Scientist: The target is RNA polymerase subunit sigma-70 from Phaeodactylibacter: MPNKAKHPAPDFETVLQQHRGIIFKVARLYTRNEADFEDLVQDISIQIWQSLGNYKPAYALSTWLYRIALNVSIDRLRREERRQRHQEVFEALPHTGQPGQPSGRSEQLYRWVQALPPLERALMLLYLEDYPHGEIGEMLGISKSNVGTKISRLKQRLKKELK

The starting nanobody, numbered sequentially, is: QVQLVESGGGLVQAEGSLRLSCLVSGDIFPLSSLGWYRQAPGKQREFVARILPFGEISYADSVRGRFTISKDNSKKTLYLQMGSLQPEDTAVYYCRLKFRRSYWGQGTQVTVSS

Backbone model:
Amino acid sequence: MPNKAKHPAPDFETVLQQHRGIIFKVARLYTRNEADFEDLVQDISIQIWQSLGNYKPAYALSTWLYRIALNVSIDRLRREERRQRHQEVFEALPHTGQPGQPSGRSEQLYRWVQALPPLERALMLLYLEDYPHGEIGEMLGISKSNVGTKISRLKQRLKKELK
Amino acid sequence: QVQLVESGGGLVQAEGSLRLSCLVSGDIFPLSSLGWYRQAPGKQREFVARILPFGEISYADSVRGRFTISKDNSKKTLYLQMGSLQPEDTAVYYCRLKFRRSYWGQGTQVTVSS
Repeated sequence: MPNKAKHPAPDFETVLQQHRGIIFKVARLYTRNEADFEDLVQDISIQIWQSLGNYKPAYALSTWLYRIALNVSIDRLRREERRQRHQEVFEALPHTGQPGQPSGRSEQLYRWVQALPPLERALMLLYLEDYPHGEIGEMLGISKSNVGTKISRLKQRLKKELK
Repeated sequence: QVQLVESGGGLVQAEGSLRLSCLVSGDIFPLSSLGWYRQAPGKQREFVARILPFGEISYADSVRGRFTISKDNSKKTLYLQMGSLQPEDTAVYYCRLKFRRSYWGQGTQVTVSS
């Protein structure tokens, strides 16, 4: 890994610190307790560290960070779901976010997204961040038409389930 | 090889202050989750404070506002500044480093007299 770390711009770590909130936002979206959150943040951080040499200035840092954080998070959650299905005894219940105050539509929307399956969480998050469907597809490894179909269905479901 | 050495414990009067330090050997410090836990006699070890990679900090409700966690990456040292100490804060305090698995120090005794 040393050659991936030897091409940093002088301010790369500073710019990364300015966008670290993306890491925490995604990790909170994909975990239900503090222990899992800690583990996921660490997995994302390791992947960022290992991928430092792949960052190119032509890409927005926020896009690069979302790509890594979401892919690590989706892969982790899918592995957990496969293991639980094979165990058969586990009852999975969705948890609401932090015990903080419900604060209106933004909090309701966040909780609604948090209840979605792994890929759909990423689709809605990136859609709400105004990424075009083609870019979402590249980030998540699915076709642009598949993105469009899934987002359209999610938007209709959102209208029915949130006033 | 990761080793953690706590220091700074001792006896202090109620409402007093104490600063704990944890020196960490090894090169994984910047990517690690770092924290303090404590264990009173006859109780389970409980979470006190944690600082994650990139600096997100969490506290147990019982210490929020009284304790401050910090770190110095260049010295590979984790700190816990404890203020407004009460007898119920009496415990062995453990430094914890998480990188894949947890690594623990030997603990340092904090005793708060009334």

Colleague: All structures and binding changes here are computed predictions, not measurements.

Scientist: Does the mutation K98->T compromise binding relative to the starting design?

Colleague: Yes, predicted binding suffers badly. In the binder's CDR3, K98 forms a salt bridge with target D39 and a backbone hydrogen bond to target Q42. With threonine, no reliable complex emerges, plausibly because a short, neutral side chain cannot replace that charge pairing.

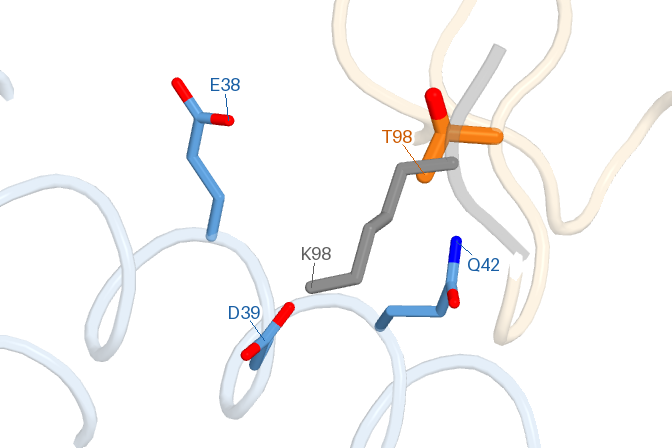
K98->T beside target E38, D39 and Q42, with the old side chain gray, the new one orange and target residues blue. Each close-up shows one of several predicted models, with close polar atoms joined by dashes; only those that persist from model to model count as bonds in the text.

Scientist: Is binding worse or better with R96->H?

Colleague: Worse, by prediction. R96, also in CDR3, makes a salt bridge with target E38, while the histidine candidate has no trustworthy placement. Histidine is shorter and mostly uncharged, so it is probably a poor partner for that glutamate.

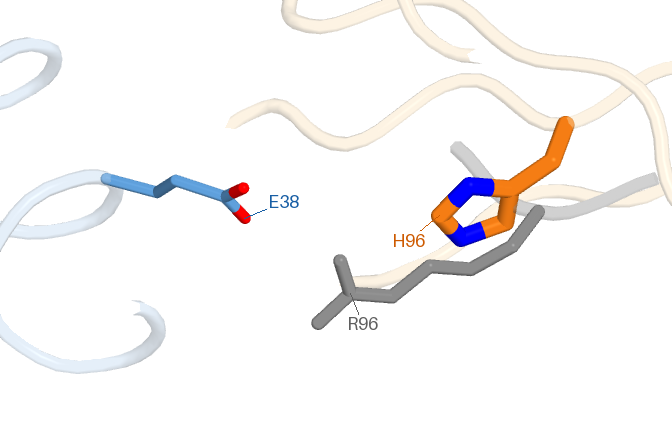
R96->H with target E38.

Scientist: Rank L52->R against the incumbent, still our starting design. Which binds more strongly?

Colleague: The incumbent, by a wide predicted margin. L52 in CDR2 nestles against target F37, E38 and V41. Arginine leaves the binding mode uncertain. Despite the acid nearby, this spot seems to need compact hydrophobic contact.

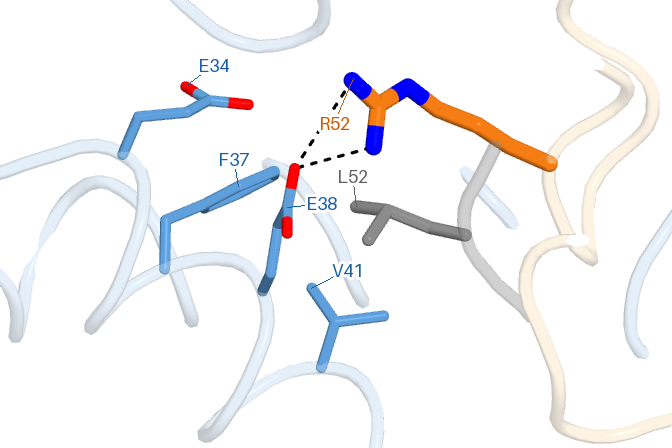
L52->R with target E34, F37, E38 and V41.

Scientist: Is the F99->Y candidate worse at binding than the incumbent?

Colleague: No, it is predicted to be better and becomes the incumbent. Either ring at this CDR3 position rests on target I46, and binder R50 gains a salt bridge with target E38. The added hydroxyl has no evident partner, so any benefit may be indirect.

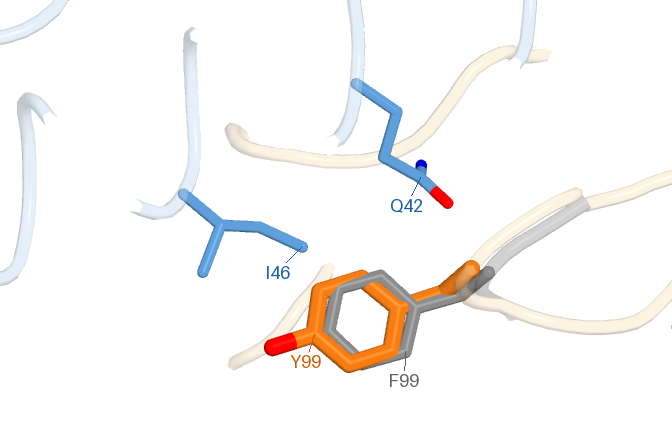
F99->Y with target Q42 and I46.

Scientist: Would swapping the incumbent for the R96->K candidate improve our hit?

Colleague: No, it is a predicted setback. Lysine keeps the positive charge but only grazes target E38, where arginine makes a salt bridge. Together with the histidine result, that suggests arginine's reach and broad hydrogen-bonding tip matter.

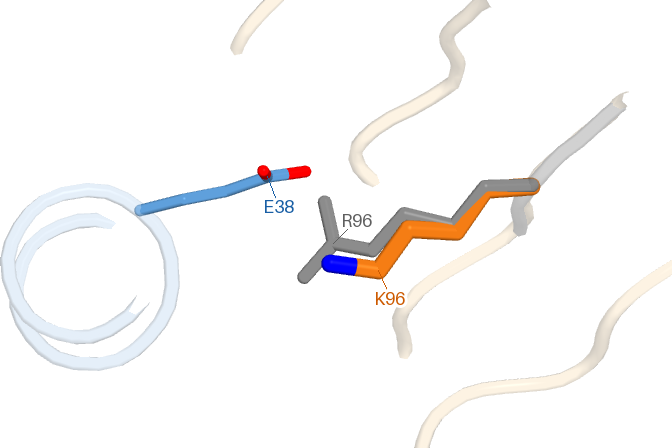
R96->K with target E38, the old binder overlaid on the new pose.

Scientist: Does L31->Y reduce the binder's affinity?

Colleague: No, predicted affinity seems steady, and we keep leucine. L31 in CDR1 touches target F12, S45 and W49, and its backbone hydrogen-bonds to Q42. Tyrosine instead meets target P2, I46 and W49 as the binder shifts. Binder E56 gains a salt bridge to target R20, while binder F54 loses target F24. The changes may cancel.

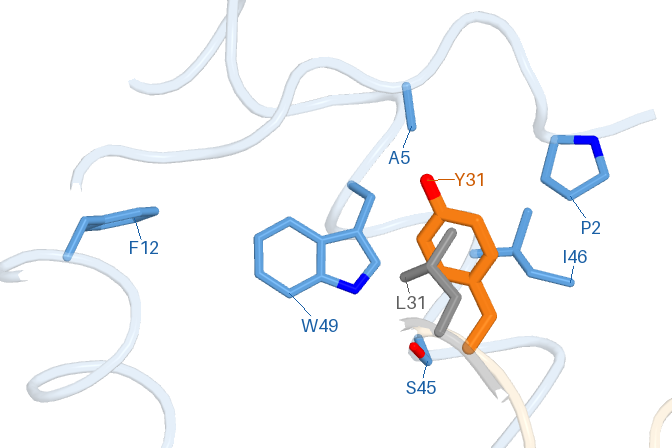
L31->Y with target P2, A5, F12, S45, I46 and W49.

Scientist: Does Y99->T compromise binding relative to the incumbent?

Colleague: Yes, severely in the prediction. The tyrosine ring lies against target I46, and with threonine the complex cannot be placed with confidence. A small polar side chain probably cannot cover that hydrophobic residue as either aromatic does.

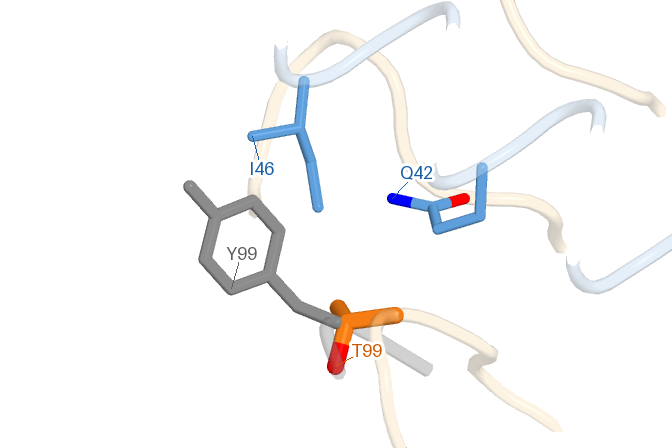
Y99->T with target Q42 and I46.

Scientist: Is binding worse or better with P53->I?

Colleague: The prediction is worse. P53 in CDR2 sits against target V41, whereas isoleucine only brushes V41 and S45. The binder moves, and its R100 picks up target I46, but its S33 loses target E38 and its R50 loses the salt bridge to target E34. Proline's rigidity may hold the loop in a useful shape.

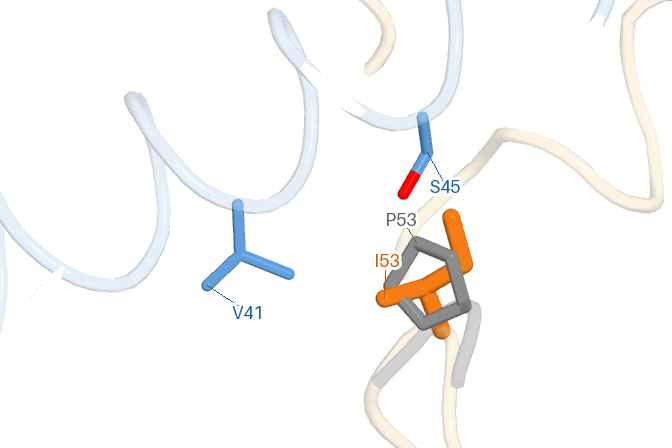
P53->I with target V41 and S45.

Scientist: Which binds more strongly, F54->W or the incumbent?

Colleague: The incumbent is predicted to be far stronger. F54 in CDR2 fits among target L16, R20, I23, F24 and S45. Tryptophan yields no dependable arrangement, which suggests this largely hydrophobic pocket has no room for the larger ring system.

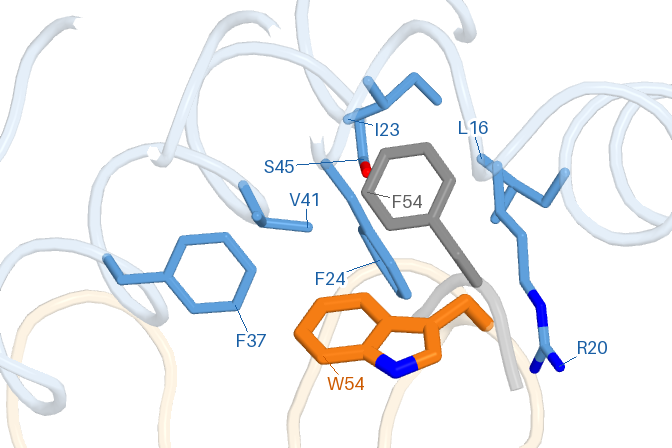
F54->W with target L16, R20, I23, F24, F37, V41 and S45.

Scientist: Is the I28->N candidate worse at binding than the incumbent?

Colleague: No, it is predicted to be far better, and it takes over as incumbent. Neither residue at this CDR1 position makes lasting contact with the target. Elsewhere, binder E56 gains contact with target F37, while binder L31 loses target F12, F54 loses target F24, and N73 loses a hydrogen bond to target E13. These contacts don't explain the gain; an effect on loop shape is only a guess.

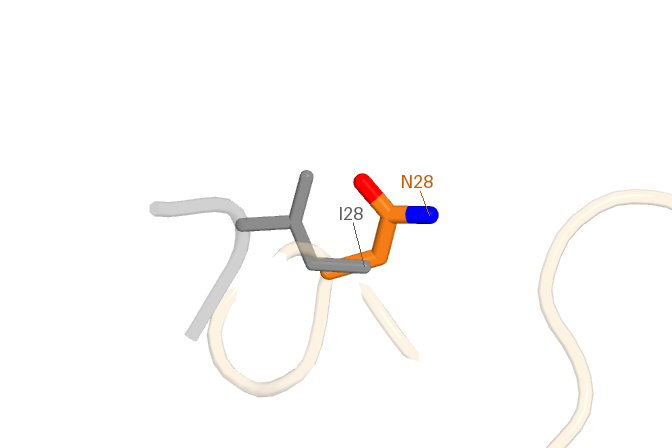
I28->N, with no target residue close enough to draw.

Scientist: Would swapping in E56->Y improve our hit?

Colleague: Yes, it is a predicted improvement and our new incumbent. E56 in CDR2 lies against target F24 and F37 and forms a salt bridge with target R28. Tyrosine keeps both aromatic neighbours and hydrogen-bonds to R28 instead. Binder F54 regains target F24, and binder R50 no longer sits near the like charge of R28. A ring with a polar tip plausibly suits this mixed surface better than a carboxylate.

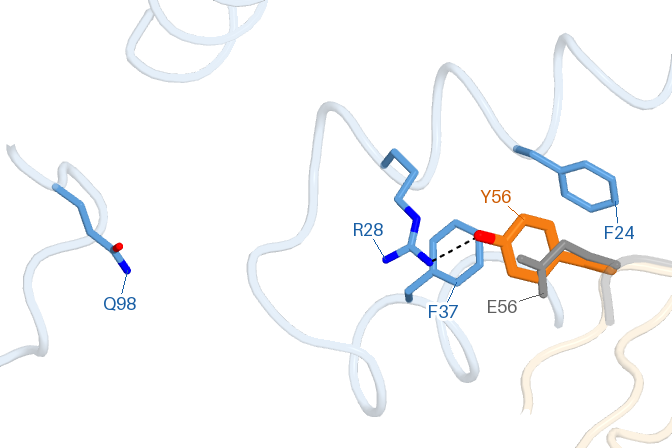
E56->Y with target F24, R28, F37 and Q98.

Scientist: Does P30->I reduce affinity?

Colleague: No, computed affinity holds about level, so proline stays. Neither side chain at this CDR1 position consistently reaches the target. Binder F54 adds contact with target I48, without apparent benefit.

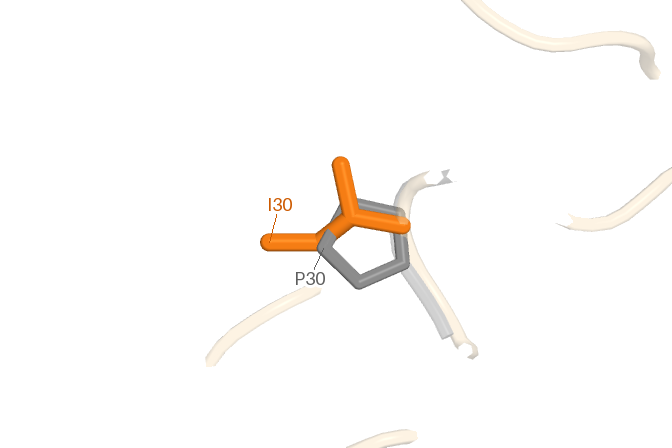
P30->I, with no target residue near enough to show.

Scientist: Does S33->D compromise binding?

Colleague: Yes, predicted binding weakens. S33 in CDR1 tucks against target E38 and hydrogen-bonds to it. Aspartate touches target Q42 but brings negative charge close to E38 and D39. Binder R96 also loses its salt bridge to E38, and binder R100 its backbone hydrogen bond to Q42. Repulsion from the acidic patch is the likely cause.

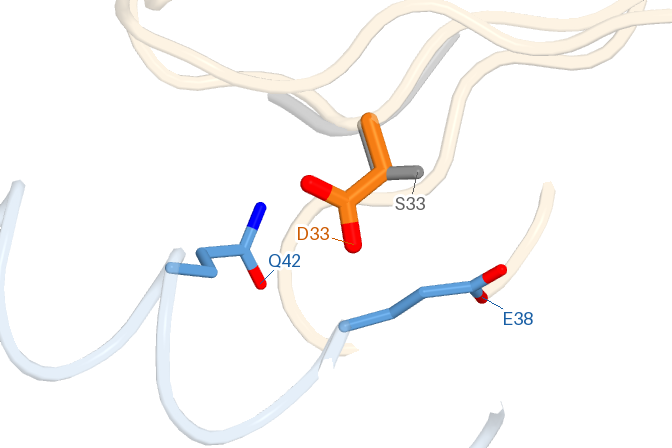
S33->D with target E38 and Q42.

Scientist: Is binding worse or better with S32->L?

Colleague: Neither; it is essentially unchanged in the prediction, and we retain serine. Both residues at this CDR1 position merely skim target Q42. Binder F54 gains target I48, and binder R100 loses its backbone hydrogen bond to Q42. The position seems peripheral enough to accept extra bulk.

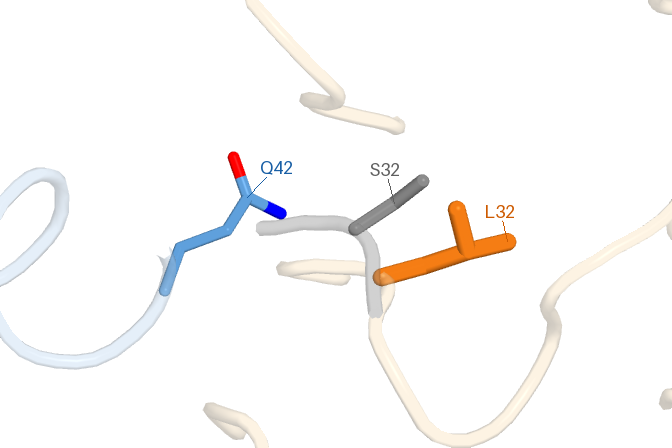
S32->L with target Q42.

Scientist: Rank Y99->F against the incumbent. Which is stronger?

Colleague: Neither; their predicted binding looks equivalent, so tyrosine stays. Both rings lean on target I46. Tyrosine's earlier advantage does not reappear now that N28 and Y56 are present, which suggests the ring matters more than its hydroxyl.

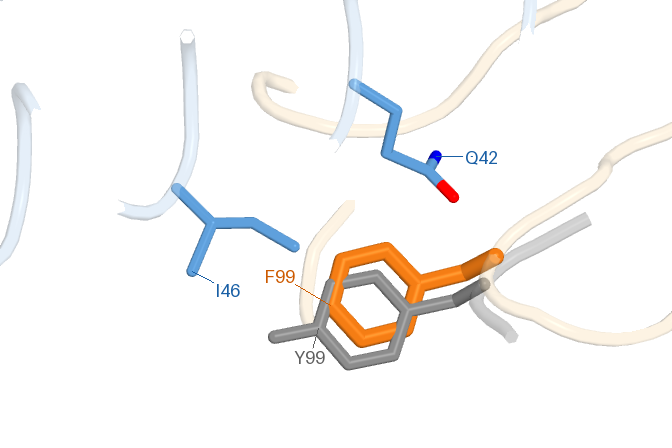
Y99->F with target Q42 and I46.

Scientist: Is the R100->D candidate worse at binding than the incumbent?

Colleague: Yes, it is predicted to be worse, and we keep arginine. R100 in CDR3 hydrogen-bonds through its backbone to target Q42, while aspartate holds no persistent contact. S32->L loses that same bond without a net penalty, so the charge reversal may also matter, perhaps by disturbing the loop or opposing the target's acidic patch.

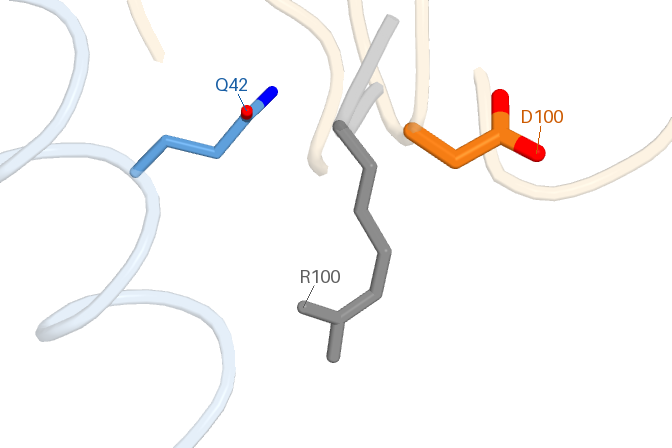
R100->D with target Q42.

Scientist: Which design comes out best overall?

Colleague: The one carrying F99->Y, I28->N and E56->Y. It is predicted to bind far better than the start, with a confidently modelled interface: QVQLVESGGGLVQAEGSLRLSCLVSGDNFPLSSLGWYRQAPGKQREFVARILPFGYISYADSVRGRFTISKDNSKKTLYLQMGSLQPEDTAVYYCRLKYRRSYWGQGTQVTVSS

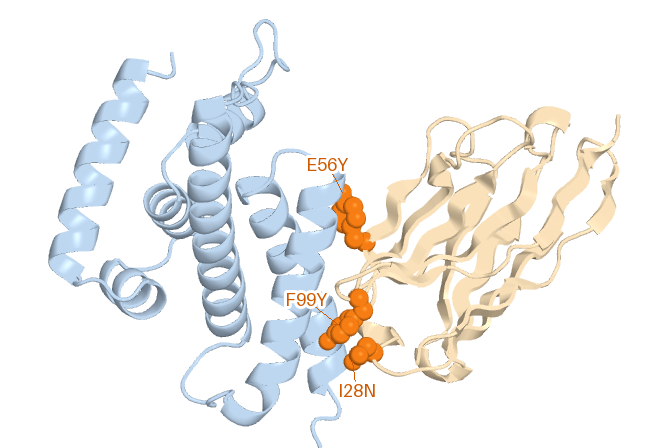
The whole final complex, with the target pale blue, the binder pale orange and side chains that differ from the start as orange spheres.

Scientist: What does this target want from a binder?

Colleague: The predictions favor hydrophobic contact across its helices, together with positive charge at its acidic patch. In CDR2, that means leucine at 52 against target F37 and V41, proline at 53, and phenylalanine at 54 among target L16, R20, I23 and F24. Tyrosine at 56 suits target F24 and F37 while bonding to R28.

Around target E38 and D39, they favor binder R50, R96 and K98, with a small, neutral hydrogen-bonding serine at 33. An aromatic at 99 covers target I46, and leucine or tyrosine at 31 meets target W49. The backbones of binder L31, K98 and R100 hydrogen-bond to target Q42. Asparagine at 28 is favored for unclear reasons, while 30 and 32 tolerate the substitutions tried.

They disfavor aspartate at 33 or 100, histidine or lysine at 96, threonine at 98 or 99, arginine at 52, isoleucine at 53 and the extra bulk of tryptophan at 54.